Scientist: The target is DprA, an SMF family protein from Mycoplasmopsis meleagridis: MEETLVYLTWKYKGNIKDIYYALRNKEETNKAELTQFLLELEKQNIEYITVLDDNYPSDLKIVKYSPYVLFYKGNLELLKNNKICLTADYDNDICKNNIQNNIEILVKNNTLVTTNFKNLDAYIIQKWREKEGNIIFPLANGIGFNNEEIIDEKELLISMYPPNVNPKLERYRERNVLISLLCKYLICYSAKNNSGIINLALSFANVGKEVYCYPGYSLDDGNTFLIKSGANMITGLADIYYY

The starting design is a 64-residue minibinder: MKKLEDMTLAELVLAQLRYEQASKQLETGEPTSEEFKNMTKEEIEAFNKKAEAVLDEHDKELEQ

The predicted pose of the binder on its target:
């Protein structure tokens, strides 16, 4: 059964709908193709869990269309920890000071889950690592498509997609849903107008998770939009009851 | 054992496949997995009938 899931996930590039129909139609497993795929996983030191495994994150089962397989590299035990997402667009001293002050406290009892956007997320990741914190990197691509590097026992790469599968807009959106399911809440320190952070925040709201935003820098930036849309405005962690 | 109505789509389709195999094993006198140790063939078939009805409804939704 697990091998069937791994085979279909490889064949259909992690597409949950396609895998479902393949299972409904009792599509047969090609053992030669499966064997080649399992050898590729071993070569790259990529492991997996399935929806059938006892250690599959129960947080992912609150949605109808849960992933069949999660591929991973690193410390899978991090999925058991309290998890939060922090993100920011603007590189300025106010934003960085808020991030650094919050990390000092948050790192003690939380694992960071990060989108690793090409924004200020790199600074967040750096500061979290400086405090010896744990990090989970959910990918919109298969492991190995980029040169992803993690700190062995402190960090985890996870992906719904087989190795080397390319990212695309749909997969970024699916990855953001995965993050929202795994995390307690999102803190957005700053967001540009039309930022990818907006979709991430909407994913949290859609699954009933809190979104906390610092005040925006303008009437039309992403933080102002999110606050007007119902996100909780904060000026510090004291405004979050269970951080 | 998780109730059928509490299953995700993934869990339900996989449960149906397991229950179908267990029904065949009981017909042939082969040992089932431990999951089915205390289940009758009639209980297994009742689950499969209910699961097929739920999956057929999901198939209609996905086609839209």
């Amino acid at each position: 059964m697990e091998e069937t899931l791994v085979y279909l996930t490889w064949k259909y590039k992690g597409n949950i709908k396609d895998i479902y129909y393949a299972l409904r139609n009792k599509e047969e497993t090609n053992k030669a193709e499966l064997t080649q795929f399992l050898l590729e996983l071993e070569k790259q030191n990529i492991e997996y869990i399935t929806v059938l495994d006892d250690n599959y994150p129960s947080d992912l089962k609150i949605v109808k269309y849960s992933p069949y397989v999660l591929f991973y590299k690193g410390n899978l035990e991090l999925l058991k920890n309290n998890k939060i997402c922090l993100t920011a667009d603007y590189d300025n001293d106010i934003c960085k000071n808020n991030i650094q002050n919050n990390i000092e406290i948050l790192v003690k009892n939380n694992t960071l889950v990060t989108t690793n956007f090409k924004n200020l997320d790199a600074y967040i990741i750096q500061k979290w690592r400086e405090k010896e914190g744990n990090i989970i990197f959910p990918l919109a691509n298969g492991i190995g498509f980029n040169n992803e590097e993690i700190i062995d026992e402190k960090e985890l790469l996870i992906s719904m997609y087989p190795p080397n599968v390319n990212p695309k807009l749909e997969r970024y959106r699916e990855r953001n849903v995965l993050i929202s399911l795994l995390c307690k809440y999102l803190i957005c320190y700053s967001a540009k107008n039309n930022s990818g952070i907006i979709n991430l925040a909407l994913s949290f709201a859609n699954v009933g998770k809190e979104v906390y935003c610092y005040p925006g820098y303008s009437l039309d930036d992403g933080n102002t939009f999110l606050i007007k849309s119902g996100a909780n405005m904060i000026t510090g962690l004291a405004d979050i009851y269970y951080y | 054992m998780k109730k059928l109505e509490d299953m995700t789509l993934a869990e339900l389709v996989l449960a149906q496949l397991r229950y179908e195999q267990a029904s065949k094993q009981l017909e042939t006198g082969e040992p089932t997995s431990e999951e089915f140790k205390n289940m009758t063939k009639e209980e297994i078939e009742a689950f499969n009938k209910k699961a097929e009805a739920v999956l057929d409804e999901h198939d209609k939704e996905l086609e839209q």

Where does it sit?

Colleague: Its first helix covers the target's Met1, Leu5, Leu23, Val51, Leu52 and Tyr68, with charged residues reaching target Lys26 and Lys61. Its second meets target Lys17, Tyr20, Tyr21, Arg24, Lys64 and Tyr65. All structures and outcomes here are computed, not measured.

Scientist: Does mutating binder Thr8 to Ala and Leu17 to Asp lose or gain affinity?

Colleague: It loses heavily in the prediction, with no reliable pose. Thr8 rests on target Lys61, and Leu17 on Met1, Leu23 and Lys26. A charge against that largely greasy patch may be costly.

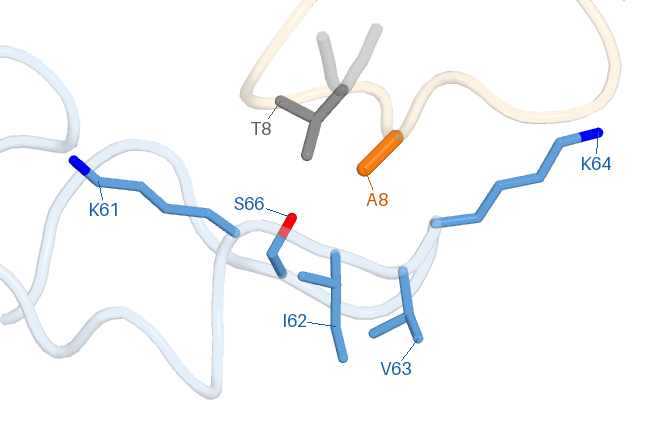
Thr8 to Ala near target Lys61 and Lys64, with the old side chain gray, the new orange and target residues blue. Each close-up shows one of several predicted models, with close polar atoms joined by dashes; only those that persist from model to model count as bonds in the text.

Scientist: Are Leu14 to Trp and Glu63 to Ala bad news for binding?

Colleague: Yes, very bad predicted news, and the placement becomes uncertain. Glu63 only grazes target Tyr21, but Leu14 nestles among Met1, Leu5, Leu23, Leu52 and Tyr68, where tryptophan may not fit.

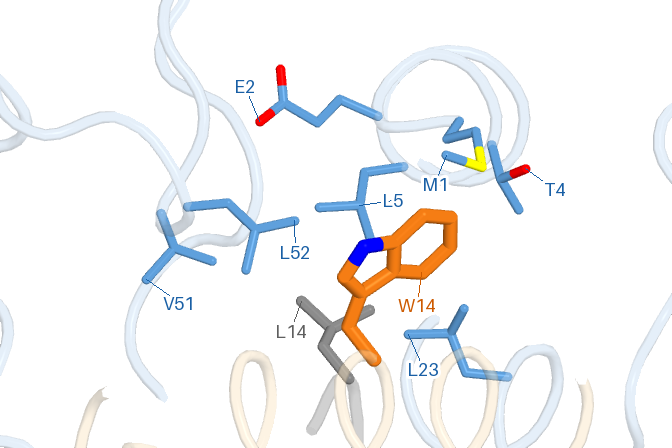
Leu14 to Trp near target Leu5, Leu23 and Leu52.

Scientist: Would Leu17 to Phe with Leu55 to Phe make binding worse or better?

Colleague: Much worse, as modelled. The leucines lie against target Leu23 and Tyr20 respectively, among other residues. Without a dependable pose, I can't say whether either ring crowds its neighbors.

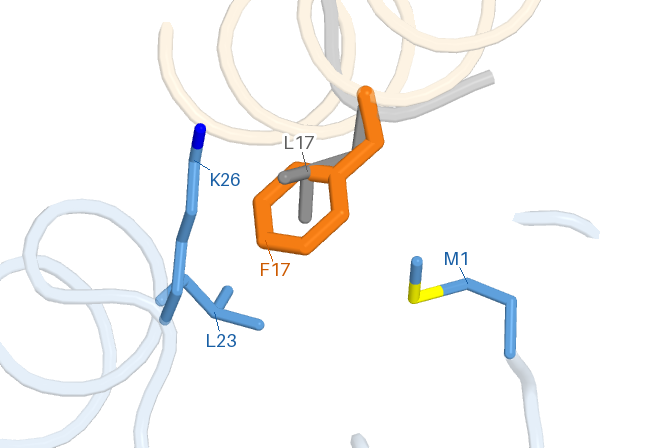
Leu17 to Phe near target Met1, Leu23 and Lys26.

Scientist: Should I expect Leu9 to Pro and Leu17 to Pro to boost binding?

Colleague: No, expect a steep decline and no settled pose. Leu9 contacts target Tyr20 and Tyr65. Both leucines belong to the first helix, which proline, lacking a backbone NH, could distort.

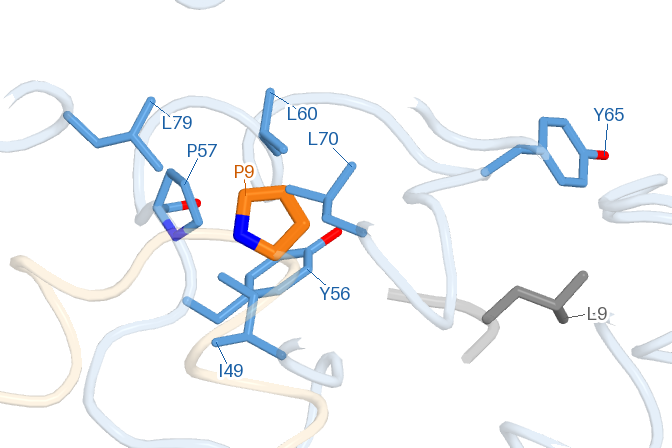
Leu9 to Pro, overlaid on the earlier pose, near target Leu60 and Tyr65.

Scientist: Do Lys37 to Asp and Glu61 to Tyr lose or gain affinity?

Colleague: They lose a great deal in the model, again without a trustworthy pose. Lys37 is a loop residue with no lasting target contact. Tyrosine cannot replace Glu61's salt bridge to target Lys64, though that may not be the cause.

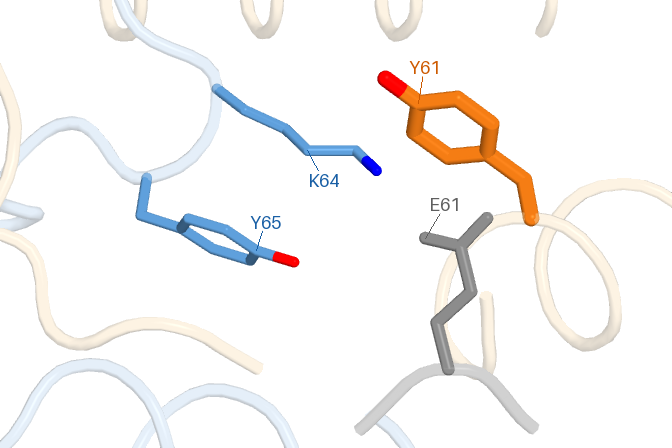
Glu61 to Tyr, overlaid on the earlier pose, near target Lys64 and Tyr65.

Scientist: Are Thr8 to Asn and Leu9 to Phe bad news?

Colleague: No, the prediction is good news, and this candidate replaces the start as the running best. Position 8, in the loop before the first helix, trades packing on target Lys61 for hydrogen bonds to Ser66 and the Val63 backbone. Phe9 leaves target Tyr20, keeps Tyr65, and adds packing and a backbone hydrogen bond with Lys64. Together they seem to grip this target loop better, even though binder Glu61 loses its salt bridge.

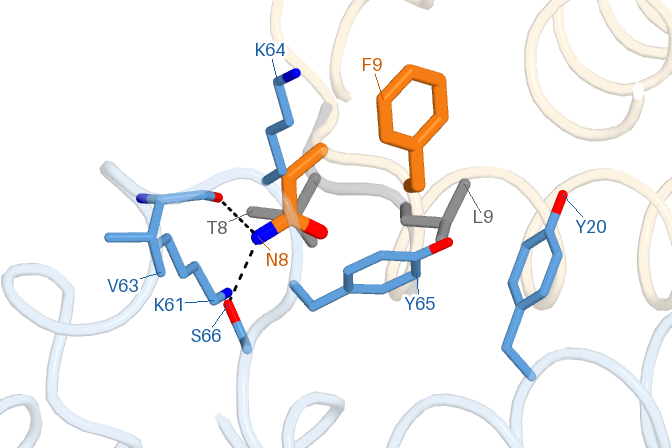
Thr8 to Asn and Leu9 to Phe near target Val63, Lys64, Tyr65 and Ser66.

Scientist: Would Glu52 to Trp with Leu55 to Gln be worse or better?

Colleague: Far worse by prediction, with no clear placement. Glu52 pairs with target Arg24, and Leu55 leans on Tyr20 and Arg24. Removing both a charge and a hydrophobic contact may loosen the second helix.

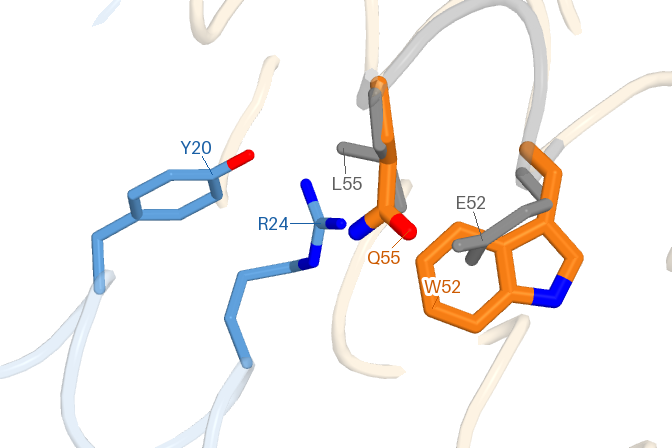
Leu55 to Gln and Glu52 to Trp near target Tyr20 and Arg24.

Scientist: Should I expect a boost from Ala10 to Glu?

Colleague: Yes, a boost is predicted, and Glu10 joins the running best. Ala10 touches target Tyr65, Ser66 and Tyr68, whereas glutamate forms a salt bridge with Lys61. The pose also shifts: Asn8 loses its hydrogen bonds, while the backbones of binder Leu4 and Met7 bond to target Lys64. The gain belongs to this one mutation, but perhaps not just to its charge pair.

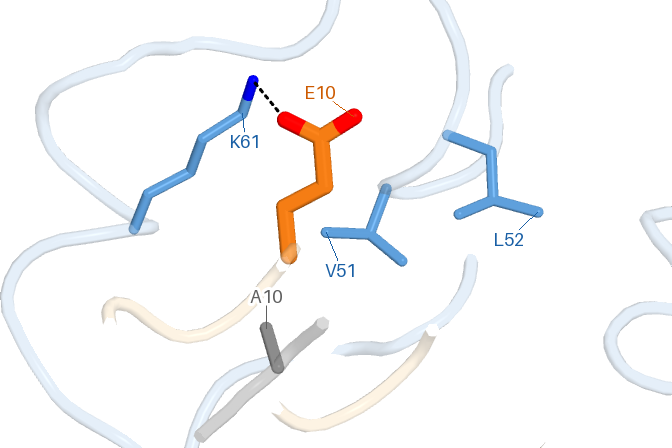
Ala10 to Glu near target Val51, Leu52 and Lys61, with the old binder overlaid on the new pose.

Scientist: Do Leu55 to Phe and Asp59 to Glu lose or gain affinity?

Colleague: They gain predicted affinity, and both carry forward. Phe55 keeps leucine's contacts with target Tyr20 and Arg24, so this ring is tolerated here. Glu59 retains the Tyr20 hydrogen bond and Arg24 salt bridge, and its longer chain adds packing on Tyr21 and Arg24. Binder Glu63 also pairs with target Lys17. Extra reach may help, but neither mutation is isolated.

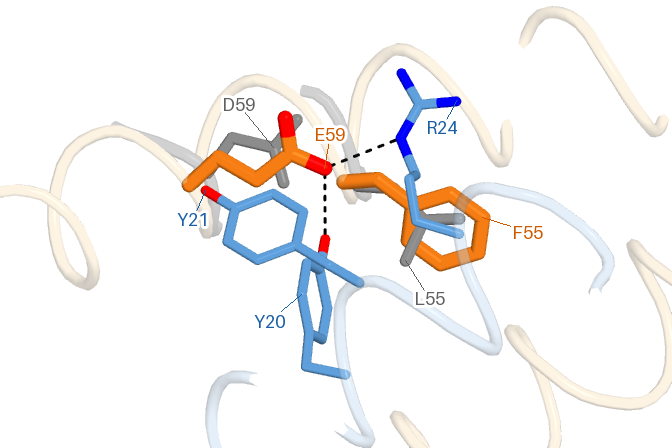
Asp59 to Glu and Leu55 to Phe near target Tyr20, Tyr21 and Arg24.

Scientist: Are Asp56 to Gly and Glu63 to Phe bad news?

Colleague: Yes, predicted binding falls sharply. Gly56 loses the salt bridge to target Arg24 and may make the helix floppier. Phe63 touches target Lys17, Tyr20, Tyr21 and Tyr65, but gives up the Lys17 salt bridge and Tyr21 hydrogen bond.

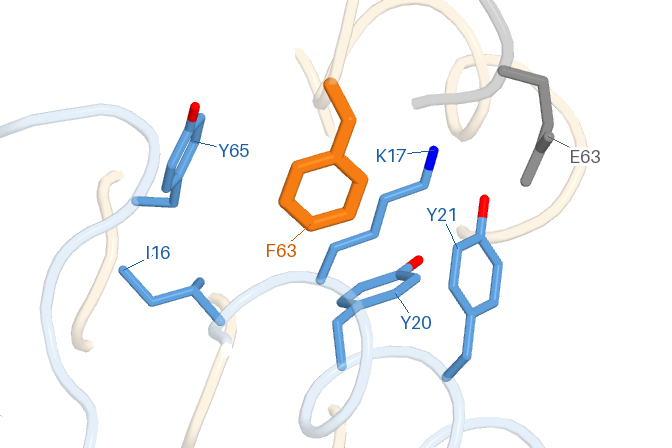
Glu63 to Phe near target Lys17 and Tyr21, with the old binder overlaid on the new pose.

Scientist: Would Leu4 to Glu with Arg18 to Lys be worse or better?

Colleague: Worse, as computed. Glu4 gains a salt bridge to target Lys64 but loses leucine's packing and backbone hydrogen bond there, possibly a poor trade for an exposed charge pair. Position 18 just brushes target Met1 either way.

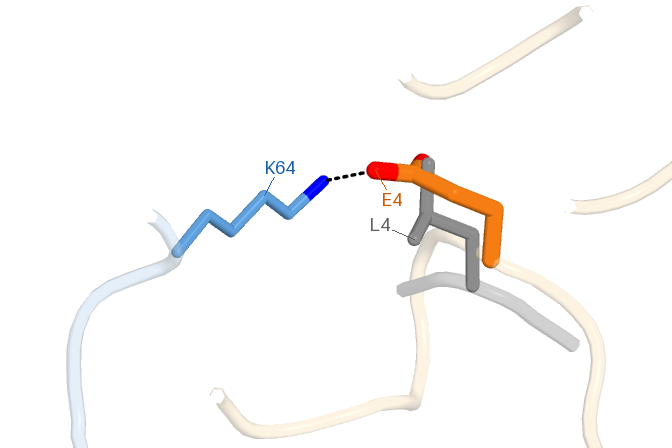
Leu4 to Glu beside target Lys64.

Scientist: Should I expect Leu12 to Met and Leu62 to Phe to boost binding?

Colleague: No, expect a large decline. Met12 leaves target Lys64 and hardly reaches Tyr20. Phe62 adds target Lys17 and Tyr21 to leucine's Tyr20 and Tyr65 contacts, while binder Glu63 loses its bridge to Lys17. The ring may be displacing a useful interaction.

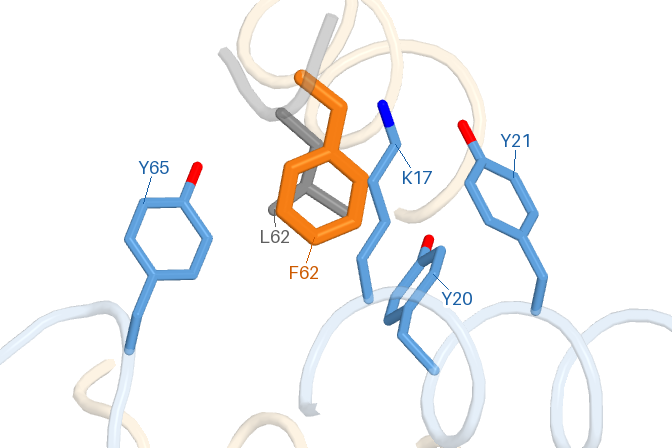
Leu62 to Phe near target Lys17, Tyr20, Tyr21 and Tyr65.

Scientist: Do Gln21 to His and Glu59 to Lys lose or gain affinity?

Colleague: The predicted loss is large. His21 makes firmer contact with target Met1, but Lys59 forfeits the Tyr20 hydrogen bond and Arg24 salt bridge. A positive charge near that arginine is the likelier culprit.

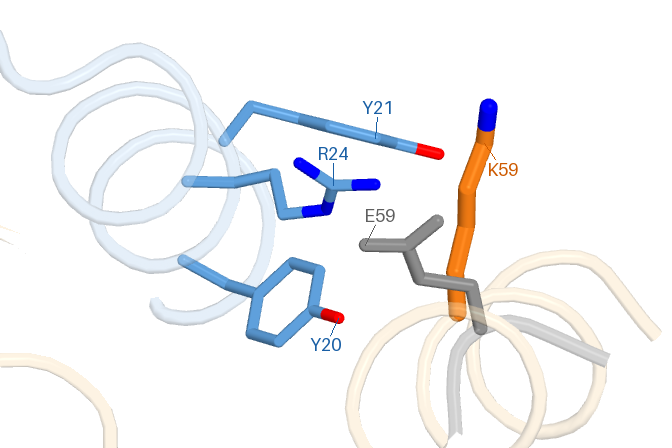
Glu59 to Lys near target Tyr20, Tyr21 and Arg24.

Scientist: Are Glu52 to Asn and Asp56 to Pro bad news?

Colleague: Yes, very bad in the model. Asn52 hydrogen-bonds to target Arg24, which Glu52 scarcely reaches in the running best. Pro56 loses the salt bridge to that arginine and, perhaps more importantly, could kink the second helix.

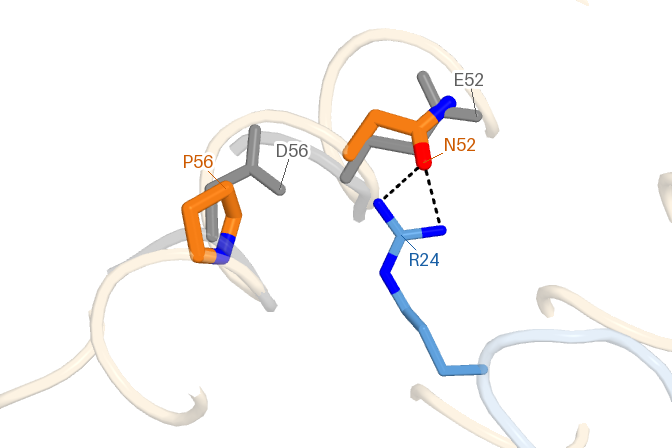
Glu52 to Asn and Asp56 to Pro beside target Arg24.

Scientist: Would Gln16 to Leu with Glu20 to Met be worse or better?

Colleague: Better, by prediction, giving a new running best. Leu16 drops glutamine's hydrogen bonds to target Tyr68 and the Tyr20 backbone, but packs against Tyr20, Leu23 and now Arg24. Met20 keeps target Lys26 and adds Thr4 and Leu23. Covering this hydrophobic surface plausibly outweighs the lost bonds and a new close approach between binder Glu27 and target Glu28.

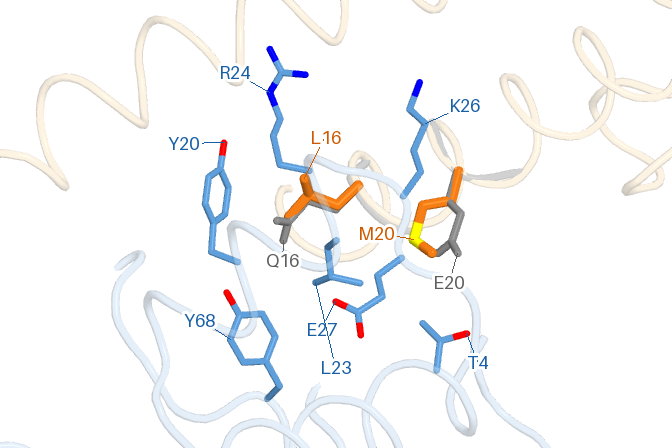
Gln16 to Leu and Glu20 to Met near target Thr4, Tyr20, Leu23 and Lys26.

Scientist: Should I expect a boost from Glu10 to Ile and Arg18 to Lys?

Colleague: No, expect a decline. Ile10 still contacts target Val51 and Lys61 and adds a backbone hydrogen bond, but the Lys61 salt bridge is gone. Lys18 has no lasting contact. The missing charge pair is a reasonable suspect, though Lys18 appears in both candidates with this moderate drop.

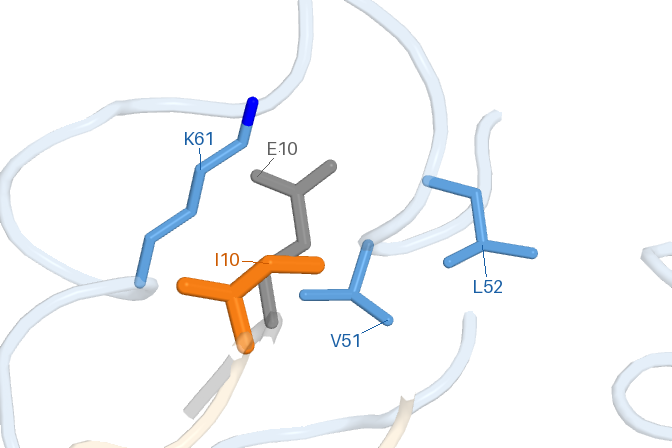
Glu10 to Ile near target Val51, Leu52 and Lys61.

Scientist: Does Asp56 to Tyr lose or gain affinity?

Colleague: Neither, as predicted, so Asp56 stays. Tyrosine makes no stable target contact, and the salt bridge to Arg24 disappears at little cost. The earlier glycine and proline candidates therefore probably suffer from helix disruption or their accompanying mutations.

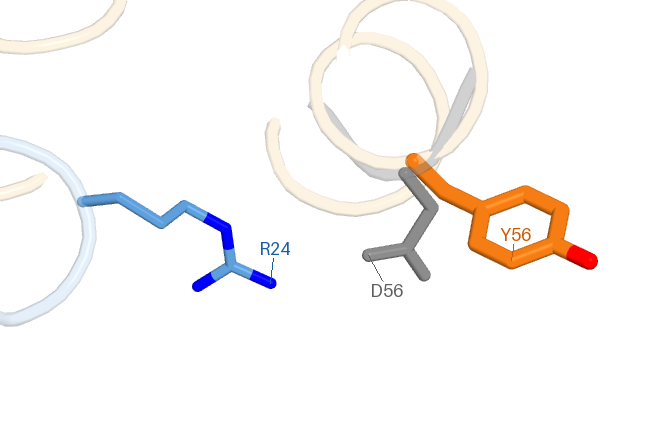
Asp56 to Tyr beside target Arg24.

Scientist: Which design comes out best overall?

Colleague: The one carrying Asn8, Phe9, Glu10, Leu16, Met20, Phe55 and Glu59. It has a confidently modelled interface and far better predicted binding than the start: MKKLEDMNFEELVLALLRYMQASKQLETGEPTSEEFKNMTKEEIEAFNKKAEAVFDEHEKELEQ

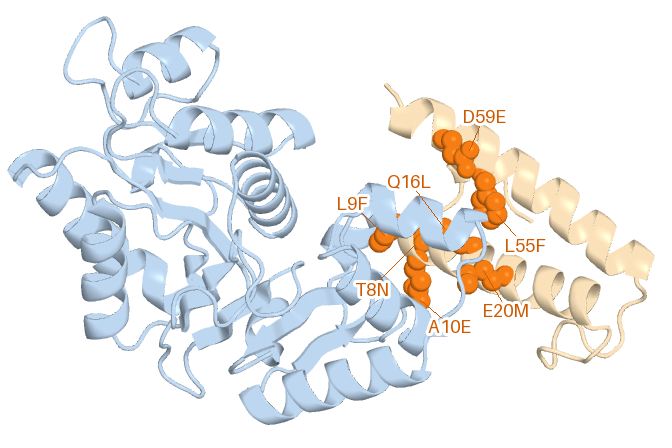
The final complex, target pale blue and binder pale orange, with side chains that differ from the start as orange spheres.

Scientist: So what does this target want from a binder?

Colleague: The predictions favor a hydrophobic first helix: Phe9 against target Val51, Lys61 and the loop from Lys64 to Tyr68, with Val13, Leu14, Leu16, Leu17 and Met20 covering the surface around target Leu5, Leu23 and Leu52. They favor acids at binder positions 10, 59 and 63, facing target Lys61, Arg24 and Lys17, while the acid at 56 looks dispensable. Binder Leu4 and Leu12 support target Lys64, and Phe55 and Leu62 flank target Tyr20.

They discourage proline or glycine in the helices, a positive charge at 59, and aromatics at 14, 17, 62 or 63, even where a ring adds contacts. Those warnings all come from paired mutations, so each remains an inference.